# Antibody recognition of a DUF3127 protein

The target is a DUF3127 domain-containing protein from the Chryseobacterium group. Its site combines a short helix, neighbouring strands and loops bearing acidic and aromatic side chains.

Target sequence: MKLKATIVDETSPDHNSVIVSFEGDKNKKHFEIKCDFNPYVHKMRKWDSWEFSITWDSEIYTDKKTGEKSYFTYLICQRAVEINSPYGKKD

Starting antibody Fv: VH: QVQLVQSGAEVKKPGSSVKVSCKASGGSFSDDEYSWVRQAPGQGLEYLGWIYPSVSVTKYNEKFKGRVTITADKSTSTAYMELSSLRSEDTAVYYCARGKDTLEGSSPMRYWGQGTMVTVSS VL: DVVMTQSPLSLPVTLGQPASISCRSSQSLRFSKGNNYLYWFQQRPGQSPRRLIYKGSNRDSGVPDRFSGSGSGTDFTLKISRVEAEDVGVYYCMQNTGGGATFGQGTKLEIK

Backbone model:
Amino acid sequence: MKLKATIVDETSPDHNSVIVSFEGDKNKKHFEIKCDFNPYVHKMRKWDSWEFSITWDSEIYTDKKTGEKSYFTYLICQRAVEINSPYGKKD
Amino acid sequence: QVQLVQSGAEVKKPGSSVKVSCKASGGSFSDDEYSWVRQAPGQGLEYLGWIYPSVSVTKYNEKFKGRVTITADKSTSTAYMELSSLRSEDTAVYYCARGKDTLEGSSPMRYWGQGTMVTVSS
Amino acid sequence: DVVMTQSPLSLPVTLGQPASISCRSSQSLRFSKGNNYLYWFQQRPGQSPRRLIYKGSNRDSGVPDRFSGSGSGTDFTLKISRVEAEDVGVYYCMQNTGGGATFGQGTKLEIK
């Protein structure tokens, strides 16, 4: 699924994720997208607009004492393409 | 073709420093990731850190933080690793390795240098 | 902090027979289905390491198809379907989840 989003928090060389708000979200909620690349190295900056090819992934954690399951859902970036940037051209 | 050529073997005294070079050819030097890995005689591989020359970002193995410095010179397409306050335990072969980080995924340590033997003895 | 544990550490194999090397991580290496931050390296005697497998199961160009990687999450396996004399060396698994790489202890493969 391809979704347009704006980066809403600064990227860091220490994290392989971006925090975004999706186009059309009236409530402008913030979501983490996990990346298999370093967003900072690719100059993905706060307020840049990108298109993300996203899949969902899940993780199940079973508490060893109770046997209770916790379900975690992740947004996974398959690839990203820049749409525009308020900073202009990147070198 | 991608090549990584490292500087020659060195013999050092305890307490001194060593700086190993890794000259890259092929591809774009500044767009790739350069990692440093060492191997003591008869032992396994130990990661030291990496650099992305394009943005001059480094990350270090915490075990060596404060003693290791990784730099790059884009004009000579050369990555460097400097290890200070040398001890006999630092005797090892030091390797550089080159990888890529692309918008479709990362691919670390695809190409390796020939290694540089650093011997620390009194 | 991610600890990588290989077994066995020494693997004598008869020429032409299969070999299997296990690697376990202290944390999940899963990025997504079929994509794990797990890499396999071969180091022949006297040589630099050579990457064989990336992302858990993908063979690098020039690596013989008798090498295969499998597994997901915390448990991974490198298999050699038929061991050849040139396969002698030490094999390392490595994780690279962004907090710095760590290697397993190595598995020394020998022809018995």

All structures and effects described here are model predictions, untested by experiment. Numbering is sequential along each chain, and antibody residues are marked heavy or light.

Initially, CDR-H2 rests against target Tyr40 and Val41, CDR-H3 covers target Phe37, His42 and Trp50, and the light chain meets target Asp36 and Asp57.

## Around target Asp36 and Val41

Light p.Phe31Leu and p.Tyr37Arg, both in CDR-L1, are together predicted to be beneficial. The tyrosine only grazes target Asp36, whereas arginine forms a salt bridge with it. Leucine keeps the packing on target Lys34 to Asp36 but loses Ile76. The charge pair plausibly helps, although neither mutation is tested alone. This variant becomes the template, the best design so far, on which further mutations are made.

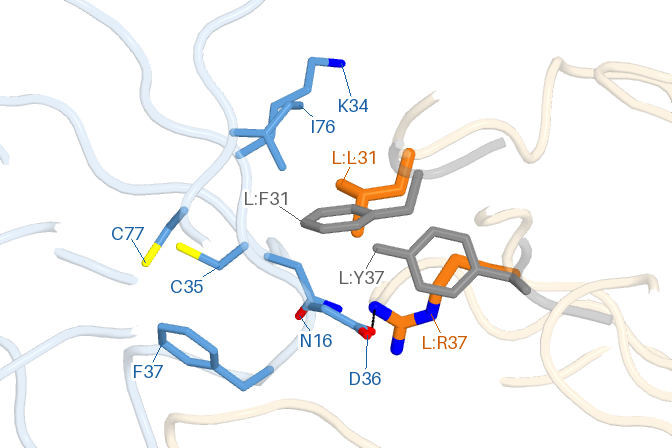
Light p.Phe31Leu and p.Tyr37Arg near target Lys34, Asp36 and Ile76, with old side chains gray, new ones orange and target residues blue. Dashes in these pictures mark polar contacts in a single prediction; the text counts only contacts that most of the models share.

Heavy p.Val55Asn in CDR-H2, with the reversion light p.Leu31Phe, is predicted to be neutral. Asparagine trades packing on target Val41 and Lys43 for a hydrogen bond to the Val41 backbone. Phenylalanine regains target Ile76, and its backbone bonds to Lys34. The effects may be small or may cancel, and the template stays.

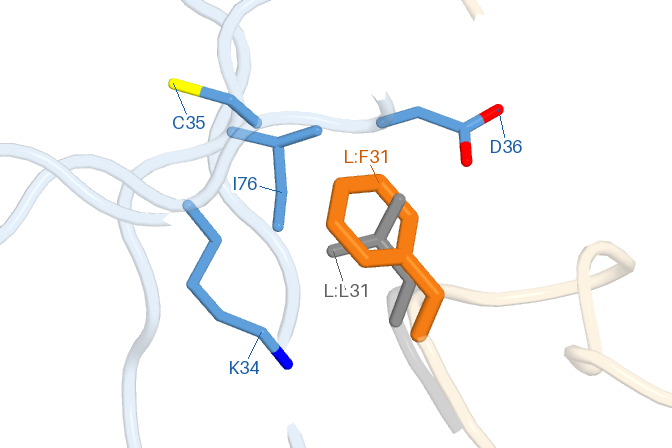
Light p.Leu31Phe beside target Lys34, Cys35, Asp36 and Ile76.

Predicted binding is about unchanged with heavy p.Val55Pro and p.Ser106Thr plus light p.Arg37Lys and p.Gly98Pro. Both heavy mutations preserve their contacts, including a backbone bond from CDR-H3 to target Asp36. Lysine drops the Asp36 salt bridge, while the CDR-L3 proline settles against target Asp14 to Asn16, perhaps compensating. None is retained.

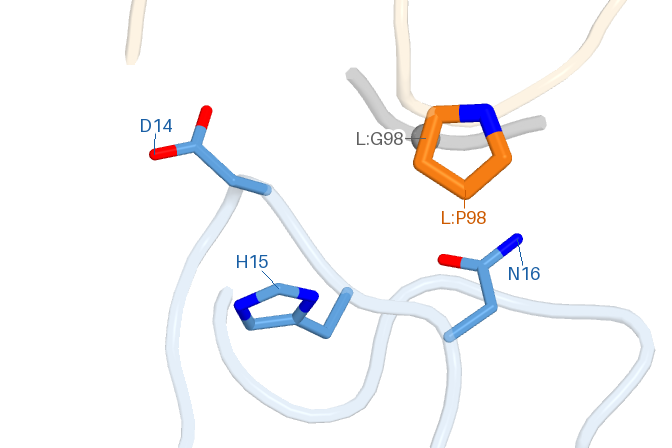
Light p.Gly98Pro beside target Asp14, His15 and Asn16.

## The aromatic patch and its acidic neighbours

With heavy p.Asp101Trp, p.Leu103Ser and p.Glu104Tyr in CDR-H3, plus light p.Gly98Pro, predicted binding is much weaker. In the template, heavy Asp101 hydrogen-bonds to target Asn38 and His42, heavy Leu103 lies against target Phe37, His42 and Trp50, and heavy Glu104 meets target Arg79. The variant cannot be placed reliably, so uncovering the aromatic patch is only a possible cause.

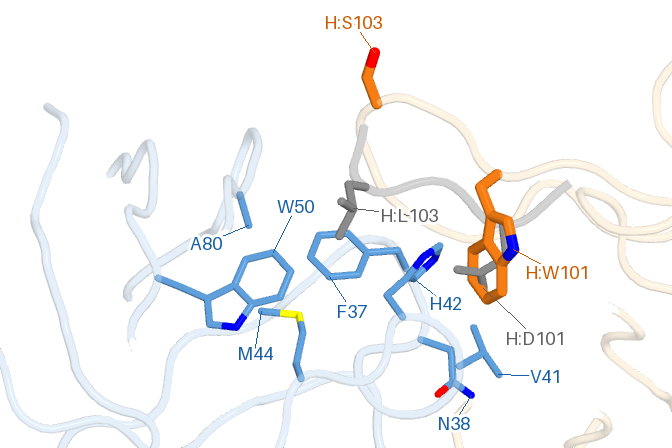
Heavy p.Leu103Ser and p.Asp101Trp, laid onto the template's pose, near target Phe37, His42 and Trp50.

Light p.Arg30Lys and p.Arg37His, in CDR-L1, are predicted to be strongly deleterious. Salt bridges to target Asp57 and Asp36 disappear, although histidine hydrogen-bonds to the latter. Light Leu31 also loses its packing on target Lys34 and Cys35, suggesting that in this template the whole loop loosens.

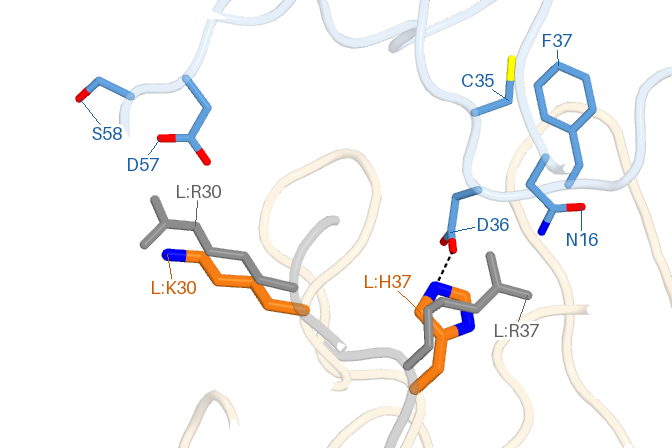
Light p.Arg37His and p.Arg30Lys with target Asp36 and Asp57.

Pairing heavy p.Thr102Ser in CDR-H3 with light p.Arg30Gln weakens predicted binding. Serine, like threonine, only skims the target. Uncharged glutamine cannot keep the salt bridge to target Asp57, and light Leu31 slips from target Cys35, so the light-chain change seems the likelier cause.

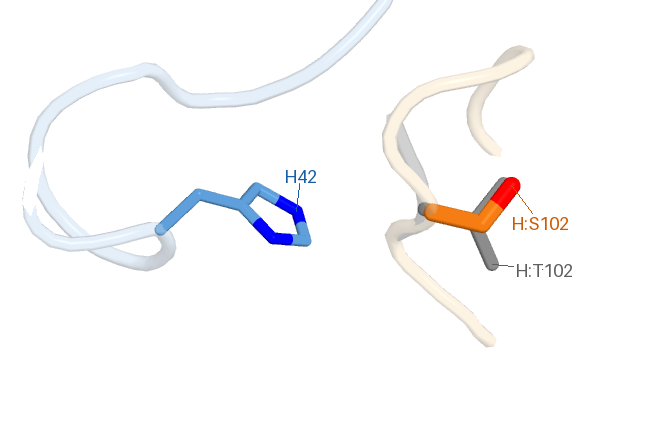
Heavy p.Thr102Ser near target His42.

Heavy p.Val55Thr with light p.Leu31Ser is predicted to be highly deleterious. No dependable complex emerges. Both mutations put hydroxyl groups where hydrocarbon meets the target, at Val41 and Lys43 and along Lys34 to Asp36, which may make these surfaces less favourable to bury.

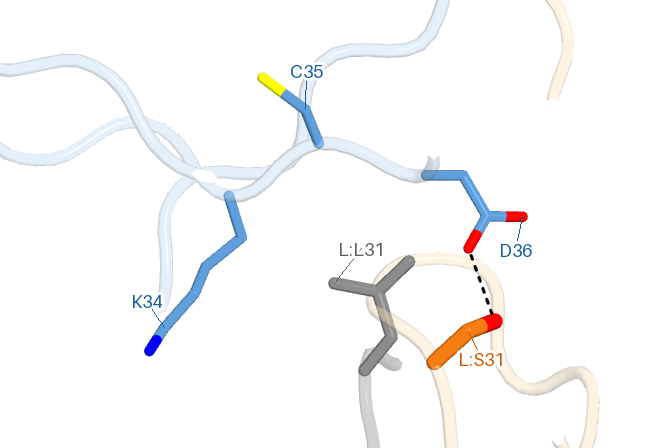
Light p.Leu31Ser beside target Lys34, Cys35 and Asp36.

## CDR-H3 and the flanking loops

The CDR-H3 variant carrying heavy p.Glu104Asn and p.Gly105His has weaker predicted binding. Asparagine still rests on target Arg79, and histidine, like glycine, only brushes target Asp36 and Phe37. The contacts do not explain the decline, though removing a negative charge beside arginine could contribute.

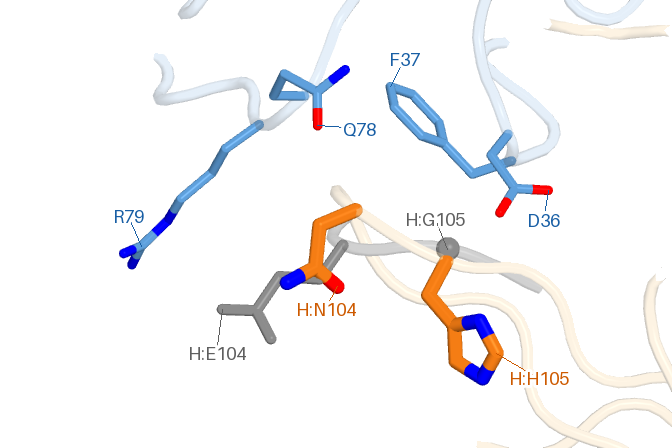
Heavy p.Glu104Asn and p.Gly105His near target Asp36, Phe37 and Arg79.

Predicted binding is far weaker after heavy p.Leu103Phe and light p.Arg37Gly. The variant's geometry is uncertain. Phenylalanine may crowd the aromatic patch that accommodates leucine, while glycine has no side chain to offer target Asp36. Either could be responsible.

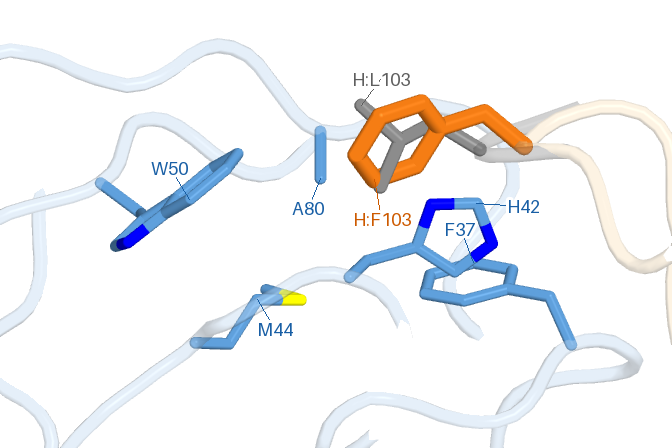
Heavy p.Leu103Phe among target Phe37, His42, Met44 and Trp50.

Heavy p.Trp50Met, p.Val55Met and p.Leu103Asn, joined by light p.Gly99Tyr, are predicted to be strongly deleterious. They alter the CDR-H2 side chains on target Val41, bring a polar amide to the aromatic patch and add CDR-L3 bulk near target Asp14. Without a trustworthy structure, poorer hydrophobic packing remains a conjecture.

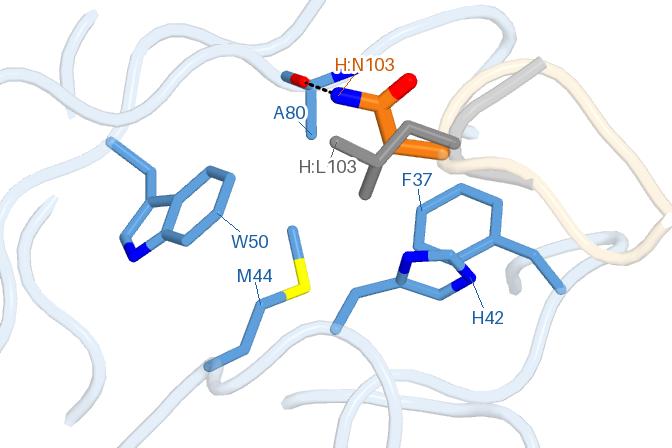
Heavy p.Leu103Asn among target Phe37, His42, Trp50 and Ala80.

Combining heavy p.Val55Phe and p.Gly105Lys with light p.Arg37Ser and p.Lys55His makes predicted binding much weaker. The template holds target Asp36 through salt bridges from light Arg37 and, in CDR-L2, light Lys55. Removing both charges while enlarging the heavy residues could explain the loss, but the variant's placement is unresolved.

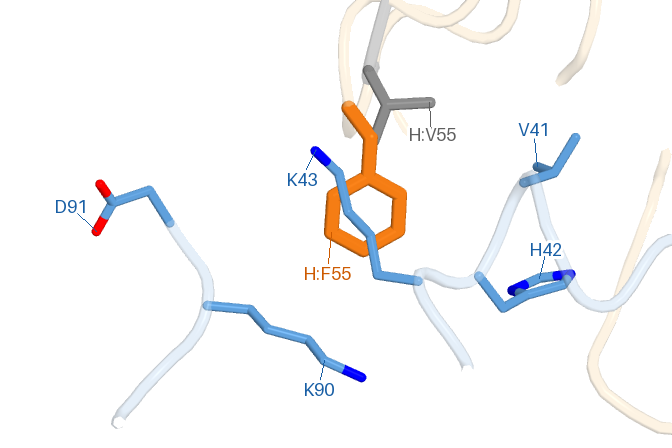
Heavy p.Val55Phe near target Val41, His42 and Lys43.

Heavy p.Ser106Ile with light p.Leu31Val, p.Thr97Tyr and p.Gly98Asn is predicted to be deleterious. Isoleucine preserves the backbone bond to target Asp36, and neither new CDR-L3 residue makes lasting contact. The shorter valine gives up packing along target Lys34 to Asp36, suggesting that reach matters here.

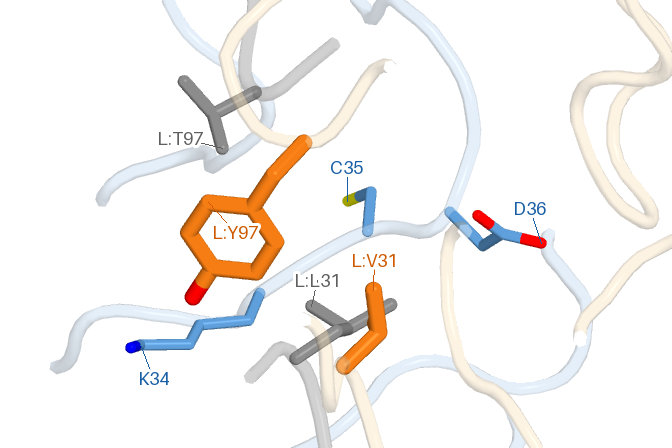
Light p.Leu31Val and p.Thr97Tyr with target Lys34, Cys35 and Asp36.

For heavy p.Trp50Arg, p.Asp101Phe and p.Leu103Asn plus light p.Leu31Ile, predicted binding is far weaker. No reliable arrangement is found. Arginine brings charge towards target Val41, phenylalanine cannot reproduce aspartate's side-chain hydrogen bonds, and asparagine again replaces the leucine on the aromatic patch. Any of these may contribute.

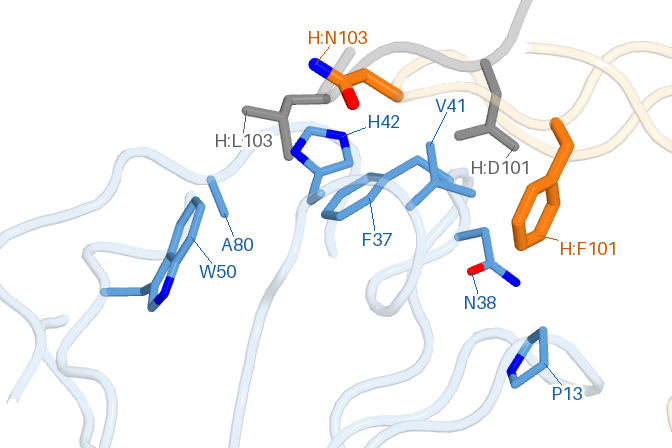
Heavy p.Leu103Asn and p.Asp101Phe near target Phe37, Asn38, His42 and Trp50.

## Target His42 and the CDR-L1 edge

Heavy p.Asp101Thr with light p.Leu31Phe, p.Arg37His and p.Thr97Asn gives stronger predicted binding. Threonine releases target Phe37 and Asn38 but both packs against and hydrogen-bonds to His42, while heavy Leu103 gains target Ala80. Phenylalanine recovers target Ile76, histidine replaces the salt bridge to target Asp36 with a hydrogen bond, and asparagine makes no persistent contact. Broader packing may make that salt bridge dispensable, though no single mutation can be credited. This variant becomes the template.

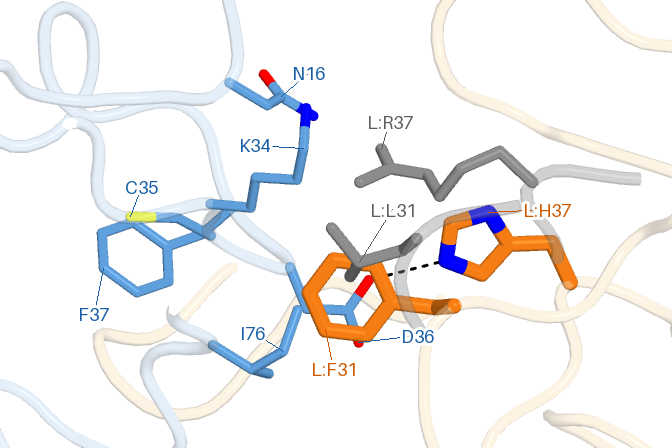
Light p.Leu31Phe and p.Arg37His beside target Lys34, Asp36 and Ile76.

Heavy p.Trp50Met with light p.Arg30Lys is predicted to be beneficial, and both are retained. Neither tryptophan nor methionine steadily touches the target in this setting, and lysine gives up the salt bridge to target Asp57. The contacts leave the improvement unexplained.

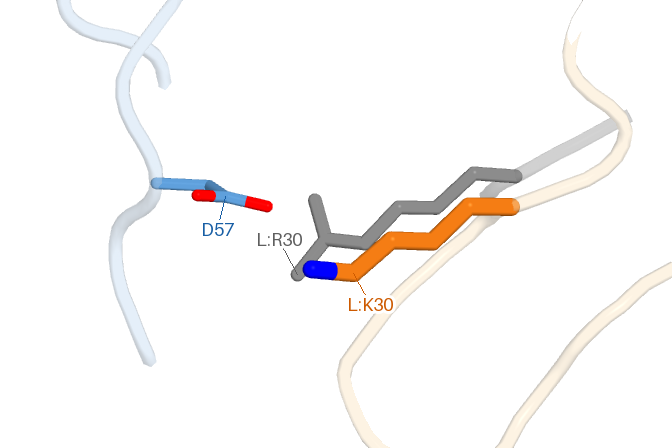
Light p.Arg30Lys near target Asp57.

## The interface as a whole

This last variant is the best design, with predicted binding much stronger than at the start. It carries heavy p.Trp50Met and p.Asp101Thr and light p.Arg30Lys, p.Tyr37His and p.Thr97Asn.

Final sequence: VH: QVQLVQSGAEVKKPGSSVKVSCKASGGSFSDDEYSWVRQAPGQGLEYLGMIYPSVSVTKYNEKFKGRVTITADKSTSTAYMELSSLRSEDTAVYYCARGKTTLEGSSPMRYWGQGTMVTVSS VL: DVVMTQSPLSLPVTLGQPASISCRSSQSLKFSKGNNHLYWFQQRPGQSPRRLIYKGSNRDSGVPDRFSGSGSGTDFTLKISRVEAEDVGVYYCMQNNGGGATFGQGTKLEIK

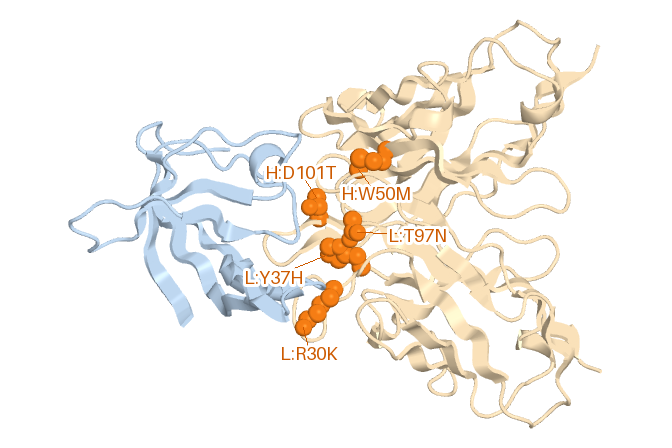
The final complex, with the target pale blue, the antibody pale orange and side chains that differ from the start as orange spheres.

The predictions favour hydrophobic packing beside a well-partnered target Asp36. Leucine suits heavy 103, on the aromatic patch; every variant replacing it fares much worse, although each also carries other mutations. Light 31 favours phenylalanine or leucine, and heavy Tyr52, Val55 and Val57 cover the target helix.

Among polar contacts, the models favour a small hydrogen-bonding residue at heavy 101 for target His42, and glutamate at heavy 104, which forms a salt bridge with target Arg79 in the best design. Target Asp36 is served by light Asn35, light Lys55, the heavy 106 backbone and, depending on context, arginine or histidine at light 37. The salt bridge to target Asp57 appears optional.

The predictions argue against polar or bulky replacements at heavy 103, short side chains at light 31, and stripping target Asp36 of its partners. They also favour judging mutations in context: light Lys30 and His37 together are predicted to be strongly deleterious in the template bearing light Leu31, yet both belong to the best design.